# Nanobody design against a methylated-DNA-[protein]-cysteine S-methyltransferase domain

The target was a methylated-DNA-[protein]-cysteine S-methyltransferase DNA binding domain-containing protein from Hyphomicrobiales.

Target sequence: MKSWTDRLNTPGVNGIRATPRTMGDVVEGQPMLVPTPRQVDDFIRTIPTGQSLSVRELRSGLARRHGADVTCPVTIGYHLRTVAEAANEDIERGMAIADVTPFWRVLDGKTPTTGRLSFGAAFVREQREREGLEP

Starting nanobody, numbered sequentially rather than by an antibody scheme: EVQLVESGGGLVQPGGSLRLSCVGSGRLDYYNTYGWYRQAPGQEPEFLARIIGFSKTEYADSVKGRFTISRDLAKSTVYLQMDYLKPEDTAVYYCNAYLTRTGEEAWGQGTQVTVSS

Predicted starting complex, target first:
Amino acid sequence: MKSWTDRLNTPGVNGIRATPRTMGDVVEGQPMLVPTPRQVDDFIRTIPTGQSLSVRELRSGLARRHGADVTCPVTIGYHLRTVAEAANEDIERGMAIADVTPFWRVLDGKTPTTGRLSFGAAFVREQREREGLEP
Amino acid sequence: EVQLVESGGGLVQPGGSLRLSCVGSGRLDYYNTYGWYRQAPGQEPEFLARIIGFSKTEYADSVKGRFTISRDLAKSTVYLQMDYLKPEDTAVYYCNAYLTRTGEEAWGQGTQVTVSS
């Protein structure tokens, strides 16, 4: 079984394609980014301390950065988990909490992905509170 | 560099409880491991409990089930809840923050816990 760090660095199927059908906030035919986990991680690292993005804002930023109109709403959730779990592995490898990808600047108490984290949701709330963000 | 200050020690009867607090003067998130140790006179320091990373905890067998470590990074604080205290728990209790990659660490000056009638 691959580690989360390995999954983070494995692009899988990715790129820009026409949205296959209307679903959620994406409309059939729109140029849609299917991001890699690394692209999501890299984007989150640009969010400064004390600032946050909603998942929708992250998707909009990713789409704009990569020349698409929208970002796949399903893939983003899996990649957010991969980023957060890989950050946990970075901690276990000795990295300071302050130096890992700041996934808590996107994930909050209401984000479905937060409920799936192997290390629990309390850390996300704790870090958001420390930065003056809504938990 | 973080400076750590323990508090909450004191005299307690056998079977009693105490909650220790360890407040950092700076950002505790510059570390990845937070723990409690104790040292009785004439003894080597004894590991008690640690939090590693986001939520992983480890306990020494001697305190498992009686002591609980917790942390609140927003308050720059690490806690040790000590229940069912025994005379052999008498010691100076030290808080530690540790960064595994570099070996950098910070220690508090300690707080005395005495368990006696």

Every structure, and every gain or loss in binding, is a computational estimate rather than a measurement.

1. After p.Tyr31Leu/p.Phe54Trp, the binder was predicted to hold the target far more loosely than the starting design, which remained the current lead. In CDR1, Tyr31 had made a backbone hydrogen bond with target Ile97. In CDR2, Phe54 had rested against a largely hydrophobic patch formed by target Ala87, Asn88, Ile91, Phe103, Phe119 and Phe123. The mutant could not be placed reliably, so its contacts are unknown; tryptophan may have been too bulky for that patch.

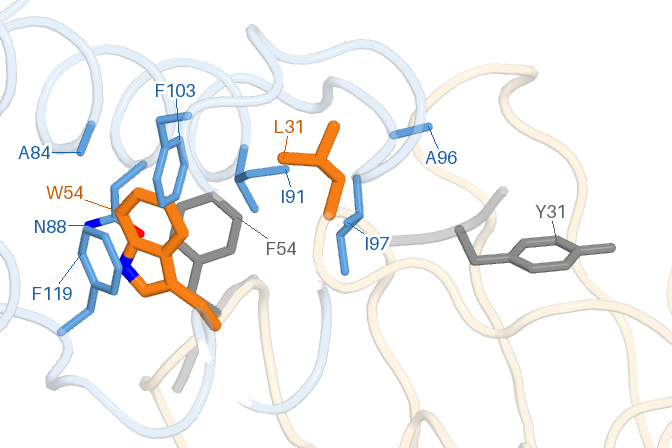
p.Phe54Trp/p.Tyr31Leu laid onto the earlier pose near target Ile91, Ile97 and Phe119, with old side chains gray, new ones orange and target residues blue. Only one of the repeated predictions is pictured each time, with dashes for its possible hydrogen bonds; the text follows the consensus of the predictions, so the two can differ.

2. For p.Asn32His/p.Tyr34Gly/p.Phe54Lys, predicted binding went sharply downward, and the current lead stayed. Binder Asn32 had hydrogen-bonded to the backbone of target loop residues Gly94 and Met95, while binder Tyr34 had leaned on target Ile97. No dependable complex emerged. Glycine removed a packing side chain and lysine brought a charge to the hydrophobic patch, either of which could have been costly.

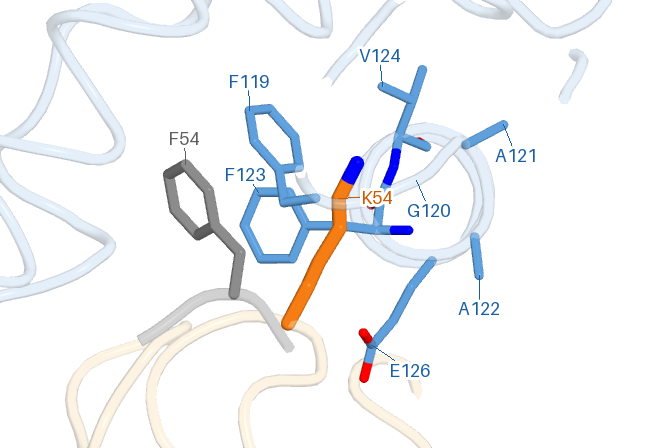
p.Phe54Lys laid onto the earlier pose near target Phe119, Phe123 and Glu126.

3. p.Tyr34Met/p.Gly53Asn likely made a much looser binder than the current lead and was dropped. Besides the contact of binder Tyr34 with target Ile97, it altered CDR2 Gly53, which had just grazed target Ile91 and Ile97. The mutant had no trustworthy placement. Glycine permits close approach and unusual backbone angles, so asparagine may not have fitted, although the methionine could also have been responsible.

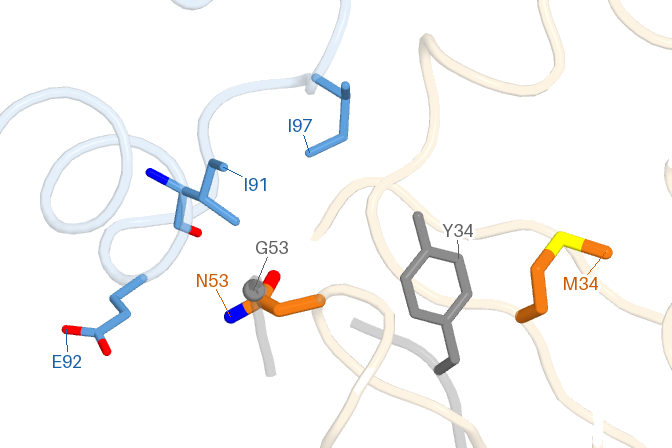
p.Gly53Asn/p.Tyr34Met beside target Ile91, Glu92 and Ile97.

4. Against the target, p.Asp29Tyr/p.Tyr30Trp/p.Asn32Leu was predicted to perform far worse than the current lead and was set aside. CDR1 Asp29 had made backbone hydrogen bonds with target Ile97 and Ala98 and a salt bridge with target Arg130, while binder Tyr30 lay against Ala98. The binding mode became uncertain. Two larger aromatics may have crowded this close approach, and leucine could not supply the side-chain hydrogen bonds of binder Asn32.

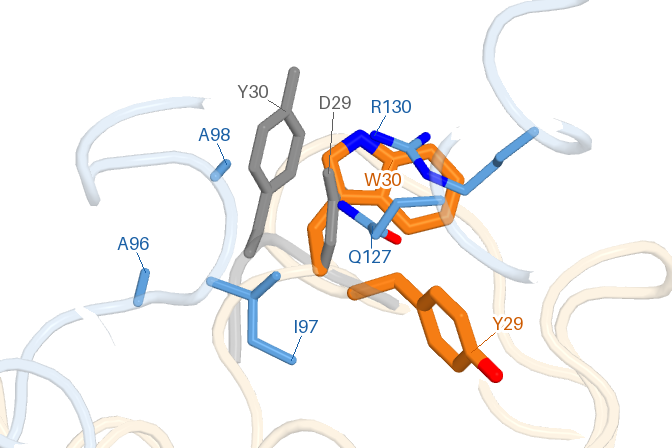
p.Asp29Tyr/p.Tyr30Trp laid onto the earlier pose near target Ile97, Ala98 and Arg130.

5. With p.Tyr30Leu/p.Phe54Ile, predicted binding improved, and this mutant became the current lead. Binder Ile54 kept the contacts with target Asn88, Ile91, Phe119 and Phe123 but gave up Ala87 and Phe103. Binder Leu30 only brushed target Ala96 and Ala98. Binder Asn32 now met target Ile91, and binder Ile52 and Lys56 met target Glu92, while the hydrogen bonds from binder Tyr31 and Asn32 disappeared. The smaller, branched isoleucine may have let CDR2 settle closer, but its effect was not isolated.

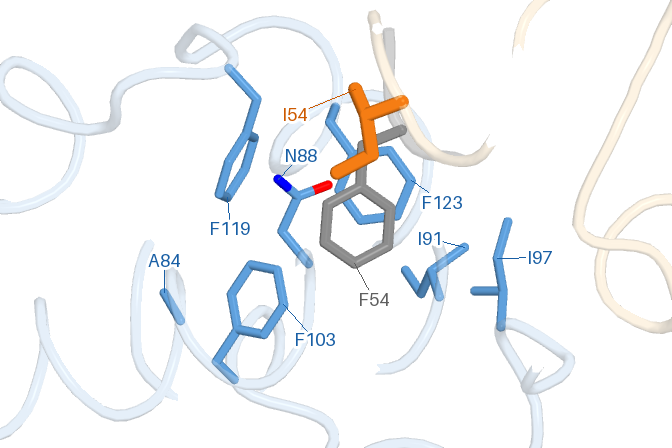
p.Phe54Ile among target Asn88, Ile91, Phe103, Phe119 and Phe123.

6. After p.Leu28Ile/p.Thr33Ser/p.Arg101Leu, the binder was predicted to grip more tightly than the current lead and replaced it. In CDR3, Leu101 kept the arginine's packing and backbone hydrogen bond with target Gly94, suggesting that the charge was dispensable. In CDR1, Ile28 newly skimmed target Arg130, while position 33 still made no lasting contact. Binder Tyr31 regained its bond to target Ile97, and binder Tyr34 its packing there. However, the contacts with target Glu92 and Ala122 lapsed, and framework Asp72 approached the like-charged target Glu126. These mixed shifts did not single out a cause.

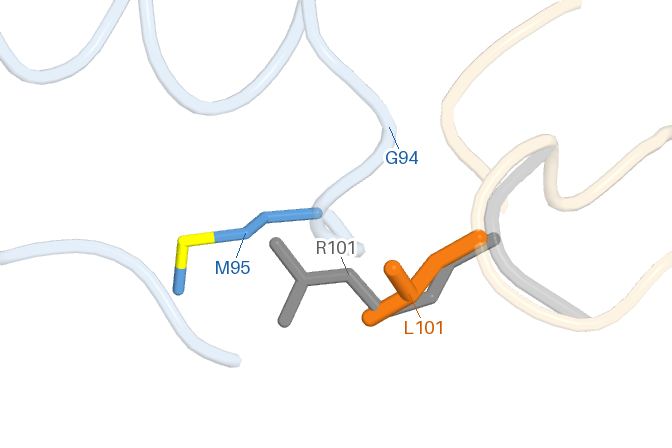
p.Arg101Leu beside target Gly94 and Met95.

7. For p.Asp29Tyr/p.Tyr34Lys/p.Ser55Pro, predicted binding fell steeply, and none of the changes was kept. Binder Asp29 had engaged target Ile97, Ala98 and Arg130, binder Tyr34 had covered Ile97, and CDR2 Ser55 had sat against target Phe119. No convincing arrangement was found. A bulky ring at 29, a charge beside a hydrophobic residue and a proline constraining CDR2 were all plausible liabilities.

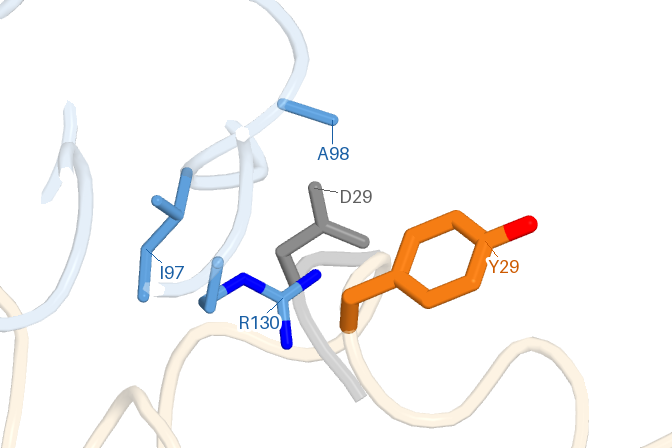
p.Asp29Tyr laid onto the earlier pose near target Ile97, Ala98 and Arg130.

8. p.Arg27Asp/p.Ser55Glu likely gave a much looser binder, leaving the current lead in place. CDR1 Arg27 had been close to target Arg130, so reversing its charge could have relieved repulsion, yet the mutant could not be positioned with any certainty. Glutamate at binder position 55 may have been poorly suited to the nonpolar ring of target Phe119, though the two changes were not tested apart.

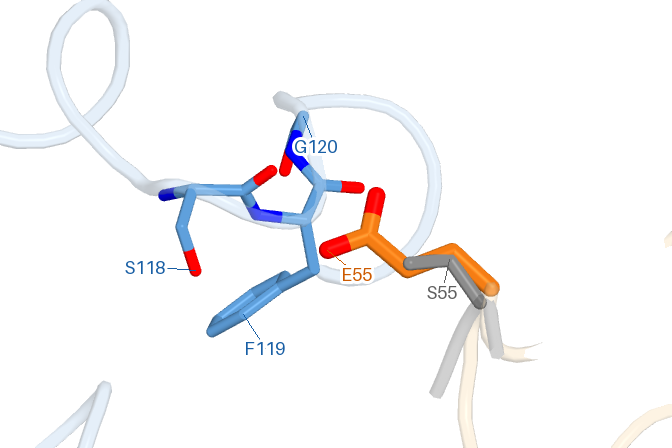
p.Ser55Glu laid onto the earlier pose near target Ser118, Phe119 and Gly120.

9. The p.Ile28Asn/p.Leu99Ile mutant was predicted to perform far worse than the current lead and was discarded. Binder Asn28 skimmed target Arg130 as isoleucine had. In CDR3, Leu99 had pressed against target Ala96, whereas Ile99 only grazed target Gly94. Binder Asp29 also lost its salt bridge and its packing with target Ala98. New contacts with target Glu92 and Arg93, and relief of the repulsion at binder Arg27, apparently did not compensate. Isoleucine branches nearer the backbone than leucine, which may have put Ala96 out of reach.

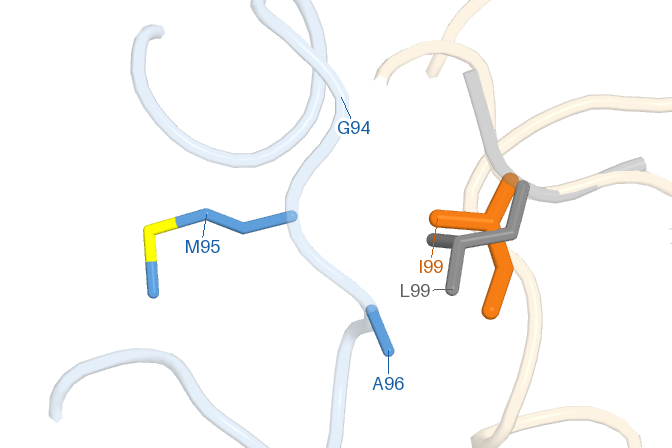
p.Leu99Ile beside target Gly94, Met95 and Ala96.

10. With p.Asp29Leu/p.Leu30Tyr, predicted binding improved, and both changes passed into the current lead. Binder Leu29 lost the salt bridge but kept the backbone hydrogen bonds with target Ile97 and Ala98, and still lay against both and Arg130. Leucine plausibly suited these nonpolar side chains and the arginine's aliphatic stem. The restored binder Tyr30 again made firm contact with Ala98. Framework Ser76 gained a hydrogen bond to Arg130, binder Arg27 no longer sat near that charge, and binder Ile52 regained target Glu92, although framework Leu73 left Ile97.

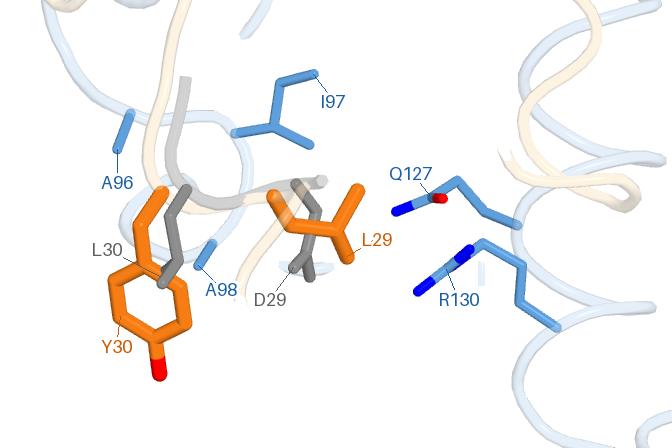
p.Asp29Leu/p.Leu30Tyr beside target Ile97, Ala98 and Arg130.

11. After p.Ile54Val/p.Thr100Gly, the binder was predicted to hold on more loosely than the current lead, which was retained. Binder Val54 kept isoleucine's backbone hydrogen bond to target Asn88 and its packing with Asn88, Phe119 and Phe123, but no longer reached Ile91. CDR3 position 100 grazed target Gly94 before and after, and binder Leu101 picked up target Met95. One carbon fewer at 54 may have left the patch underfilled, or glycine may have loosened CDR3.

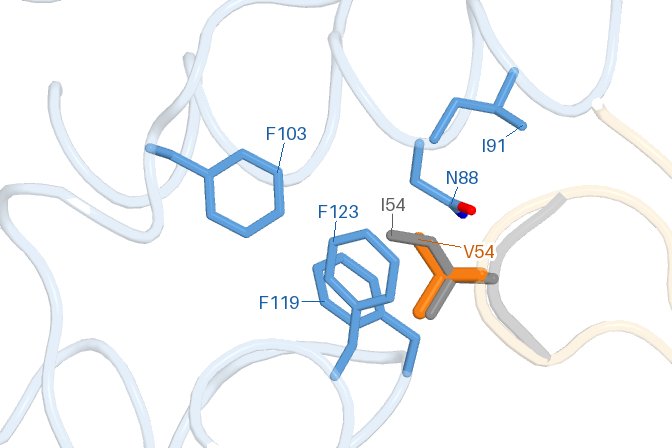
p.Ile54Val among target Asn88, Ile91, Phe119 and Phe123.

12. For p.Leu29Ser/p.Gly53Ser, predicted binding dropped a long way, so the current lead stood. Binder Leu29 had spanned target Ile97, Ala98 and Arg130, and binder Gly53 had lightly touched target Asn88, Ile91 and Glu92. The mutant yielded no reliable complex. Serine offered little packing surface at 29, while at 53 even a small side chain may have been too much.

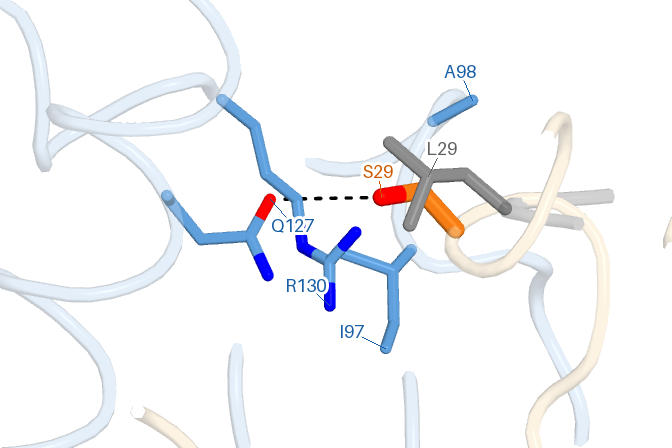
p.Leu29Ser beside target Ile97, Ala98 and Arg130.

13. p.Leu29Glu/p.Tyr30Phe likely made a far looser binder than the current lead and was not carried forward. Yet binder Glu29 kept leucine's contacts and added a salt bridge with target Arg130, and binder Phe30 still rested on target Ala98. Packing with target Gly94, Met95 and Ile97 was even gained elsewhere. The contacts did not explain the loss, but a salt bridge evidently did not guarantee a better prediction.

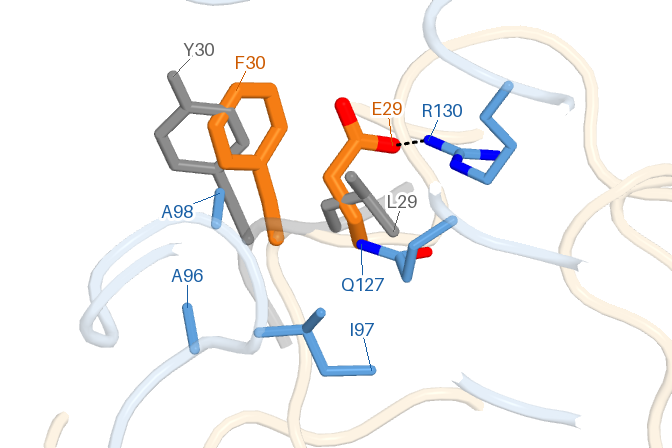
p.Leu29Glu/p.Tyr30Phe beside target Ile97, Ala98 and Arg130.

14. Against the target, p.Leu29Asp/p.Ile54Phe/p.Ser55Thr was predicted to do far worse than the current lead and was rejected. It restored the starting residues at two main contact sites, one facing target Ile97 and Ala98 and the other the hydrophobic patch. It also added a methyl group where binder Ser55 had brushed target Phe119. No credible placement resulted. Since Asp29 and Phe54 had been accommodated originally, the threonine or the altered background may have mattered.

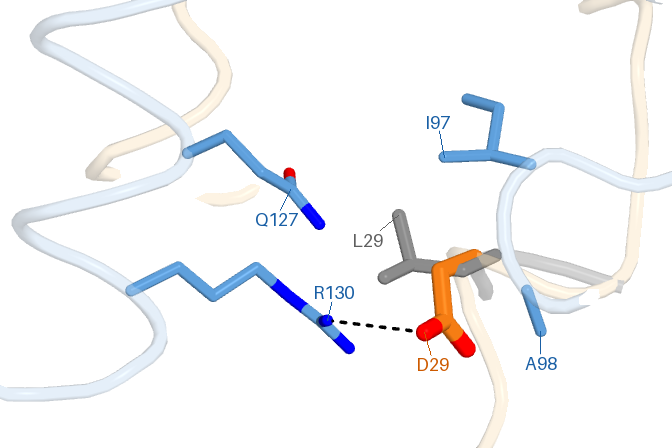
p.Leu29Asp beside target Ile97, Ala98 and Arg130.

15. With p.Tyr30Pro/p.Ile52Phe/p.Ile54Leu, predicted binding worsened greatly, and the current lead was unchanged. Binder Tyr30 had contacted target Ala98, binder Ile52 target Glu92, and binder Ile54 the patch around target Ile91. The mutant's position was unresolved. Proline could have distorted CDR1, and the other changes reshaped CDR2, so leucine at 54 could not be judged alone.

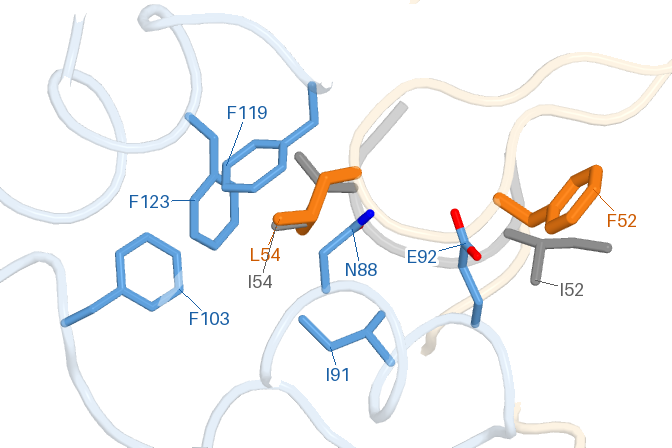
p.Ile54Leu/p.Ile52Phe near target Ile91, Glu92, Phe119 and Phe123.

16. After p.Ile28Gly/p.Tyr30Phe/p.Tyr31Leu, the binder was predicted to hold far more weakly than the current lead and was passed over. These three CDR1 residues had respectively skimmed target Arg130, rested on Ala98 and hydrogen-bonded to the Ile97 backbone. No dependable binding mode remained. Backbone bonds rely on loop shape, which a flexible glycine or the loss of the ring at 31 may have disturbed.

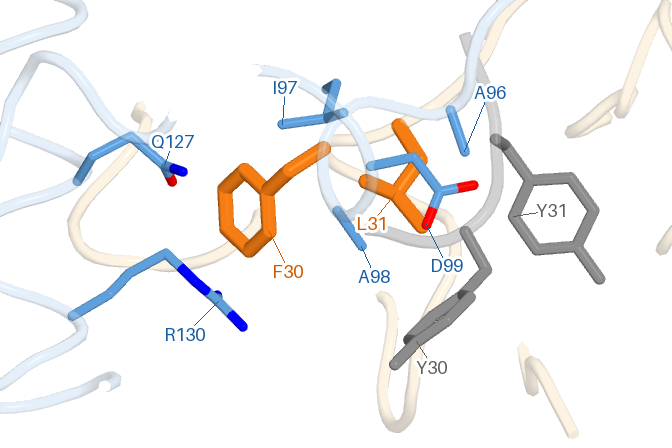
p.Tyr30Phe/p.Tyr31Leu laid onto the earlier pose near target Ala96, Ile97 and Ala98.

17. For p.Tyr31Trp/p.Ile54Ser, predicted binding went sharply downward, and the current lead was kept. Binder Tyr31 had bonded to the backbone of target Ile97, and binder Ile54 had nestled among target Asn88, Ile91, Phe119 and Phe123. The mutant could not be placed with confidence. Small, polar serine was probably a poor match for that patch, and tryptophan may also have unsettled CDR1.

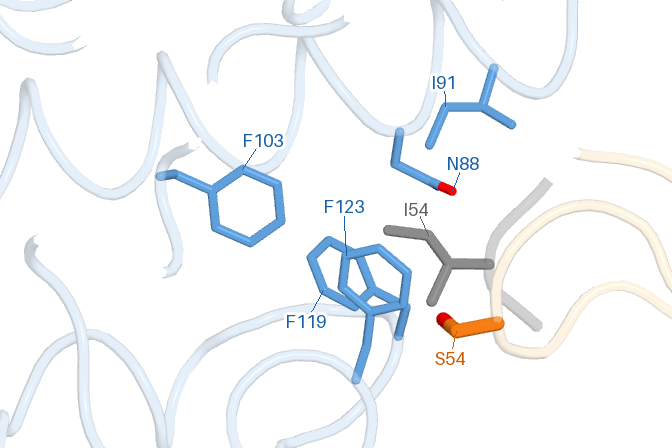
p.Ile54Ser laid onto the earlier pose near target Asn88, Ile91, Phe119 and Phe123.

The best design overall was mutant 10, which differed from the start by p.Leu28Ile/p.Asp29Leu/p.Thr33Ser/p.Phe54Ile/p.Arg101Leu. It was predicted to bind far better than the starting design, with a confidently modelled interface.

Final sequence: EVQLVESGGGLVQPGGSLRLSCVGSGRILYYNSYGWYRQAPGQEPEFLARIIGISKTEYADSVKGRFTISRDLAKSTVYLQMDYLKPEDTAVYYCNAYLTLTGEEAWGQGTQVTVSS

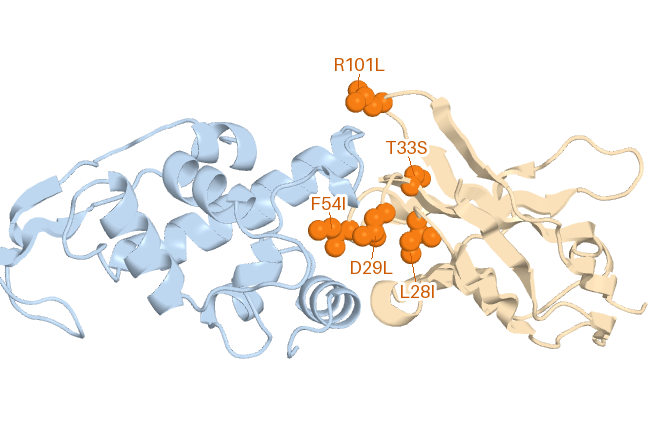
The final complex, with the target pale blue, the binder pale orange and side chains that differ from the start as orange spheres.

The predictions favored a binder built around two main contact sites. At one, CDR1 positions 29 and 31 paired with the target backbone at Ile97 and Ala98, with leucine at 29 and tyrosines at 30 and 31. At the other, a medium-sized, branched hydrophobic residue, Ile54, met target Asn88, Ile91, Phe119 and Phe123. In support, binder Asn32 hydrogen-bonded to the backbone of target Ile91, binder Ile52 and Lys56 lay against target Glu92, and CDR3 leucines 99 and 101 covered target Ala96 and Gly94. Framework residues 72 to 74 and 76 lined the target helix running from Phe123 to Arg130.

The predictions disfavored mutants with tryptophan, valine or a polar residue at binder position 54, tyrosine or serine at 29, or replacements for Tyr31, Asn32, Tyr34, Gly53, Ser55 or Leu99. Every mutant combined changes, so these are cautions rather than isolated effects. Overall, the models favored well-fitted nonpolar packing and preserved backbone hydrogen bonds over a salt bridge to target Arg130.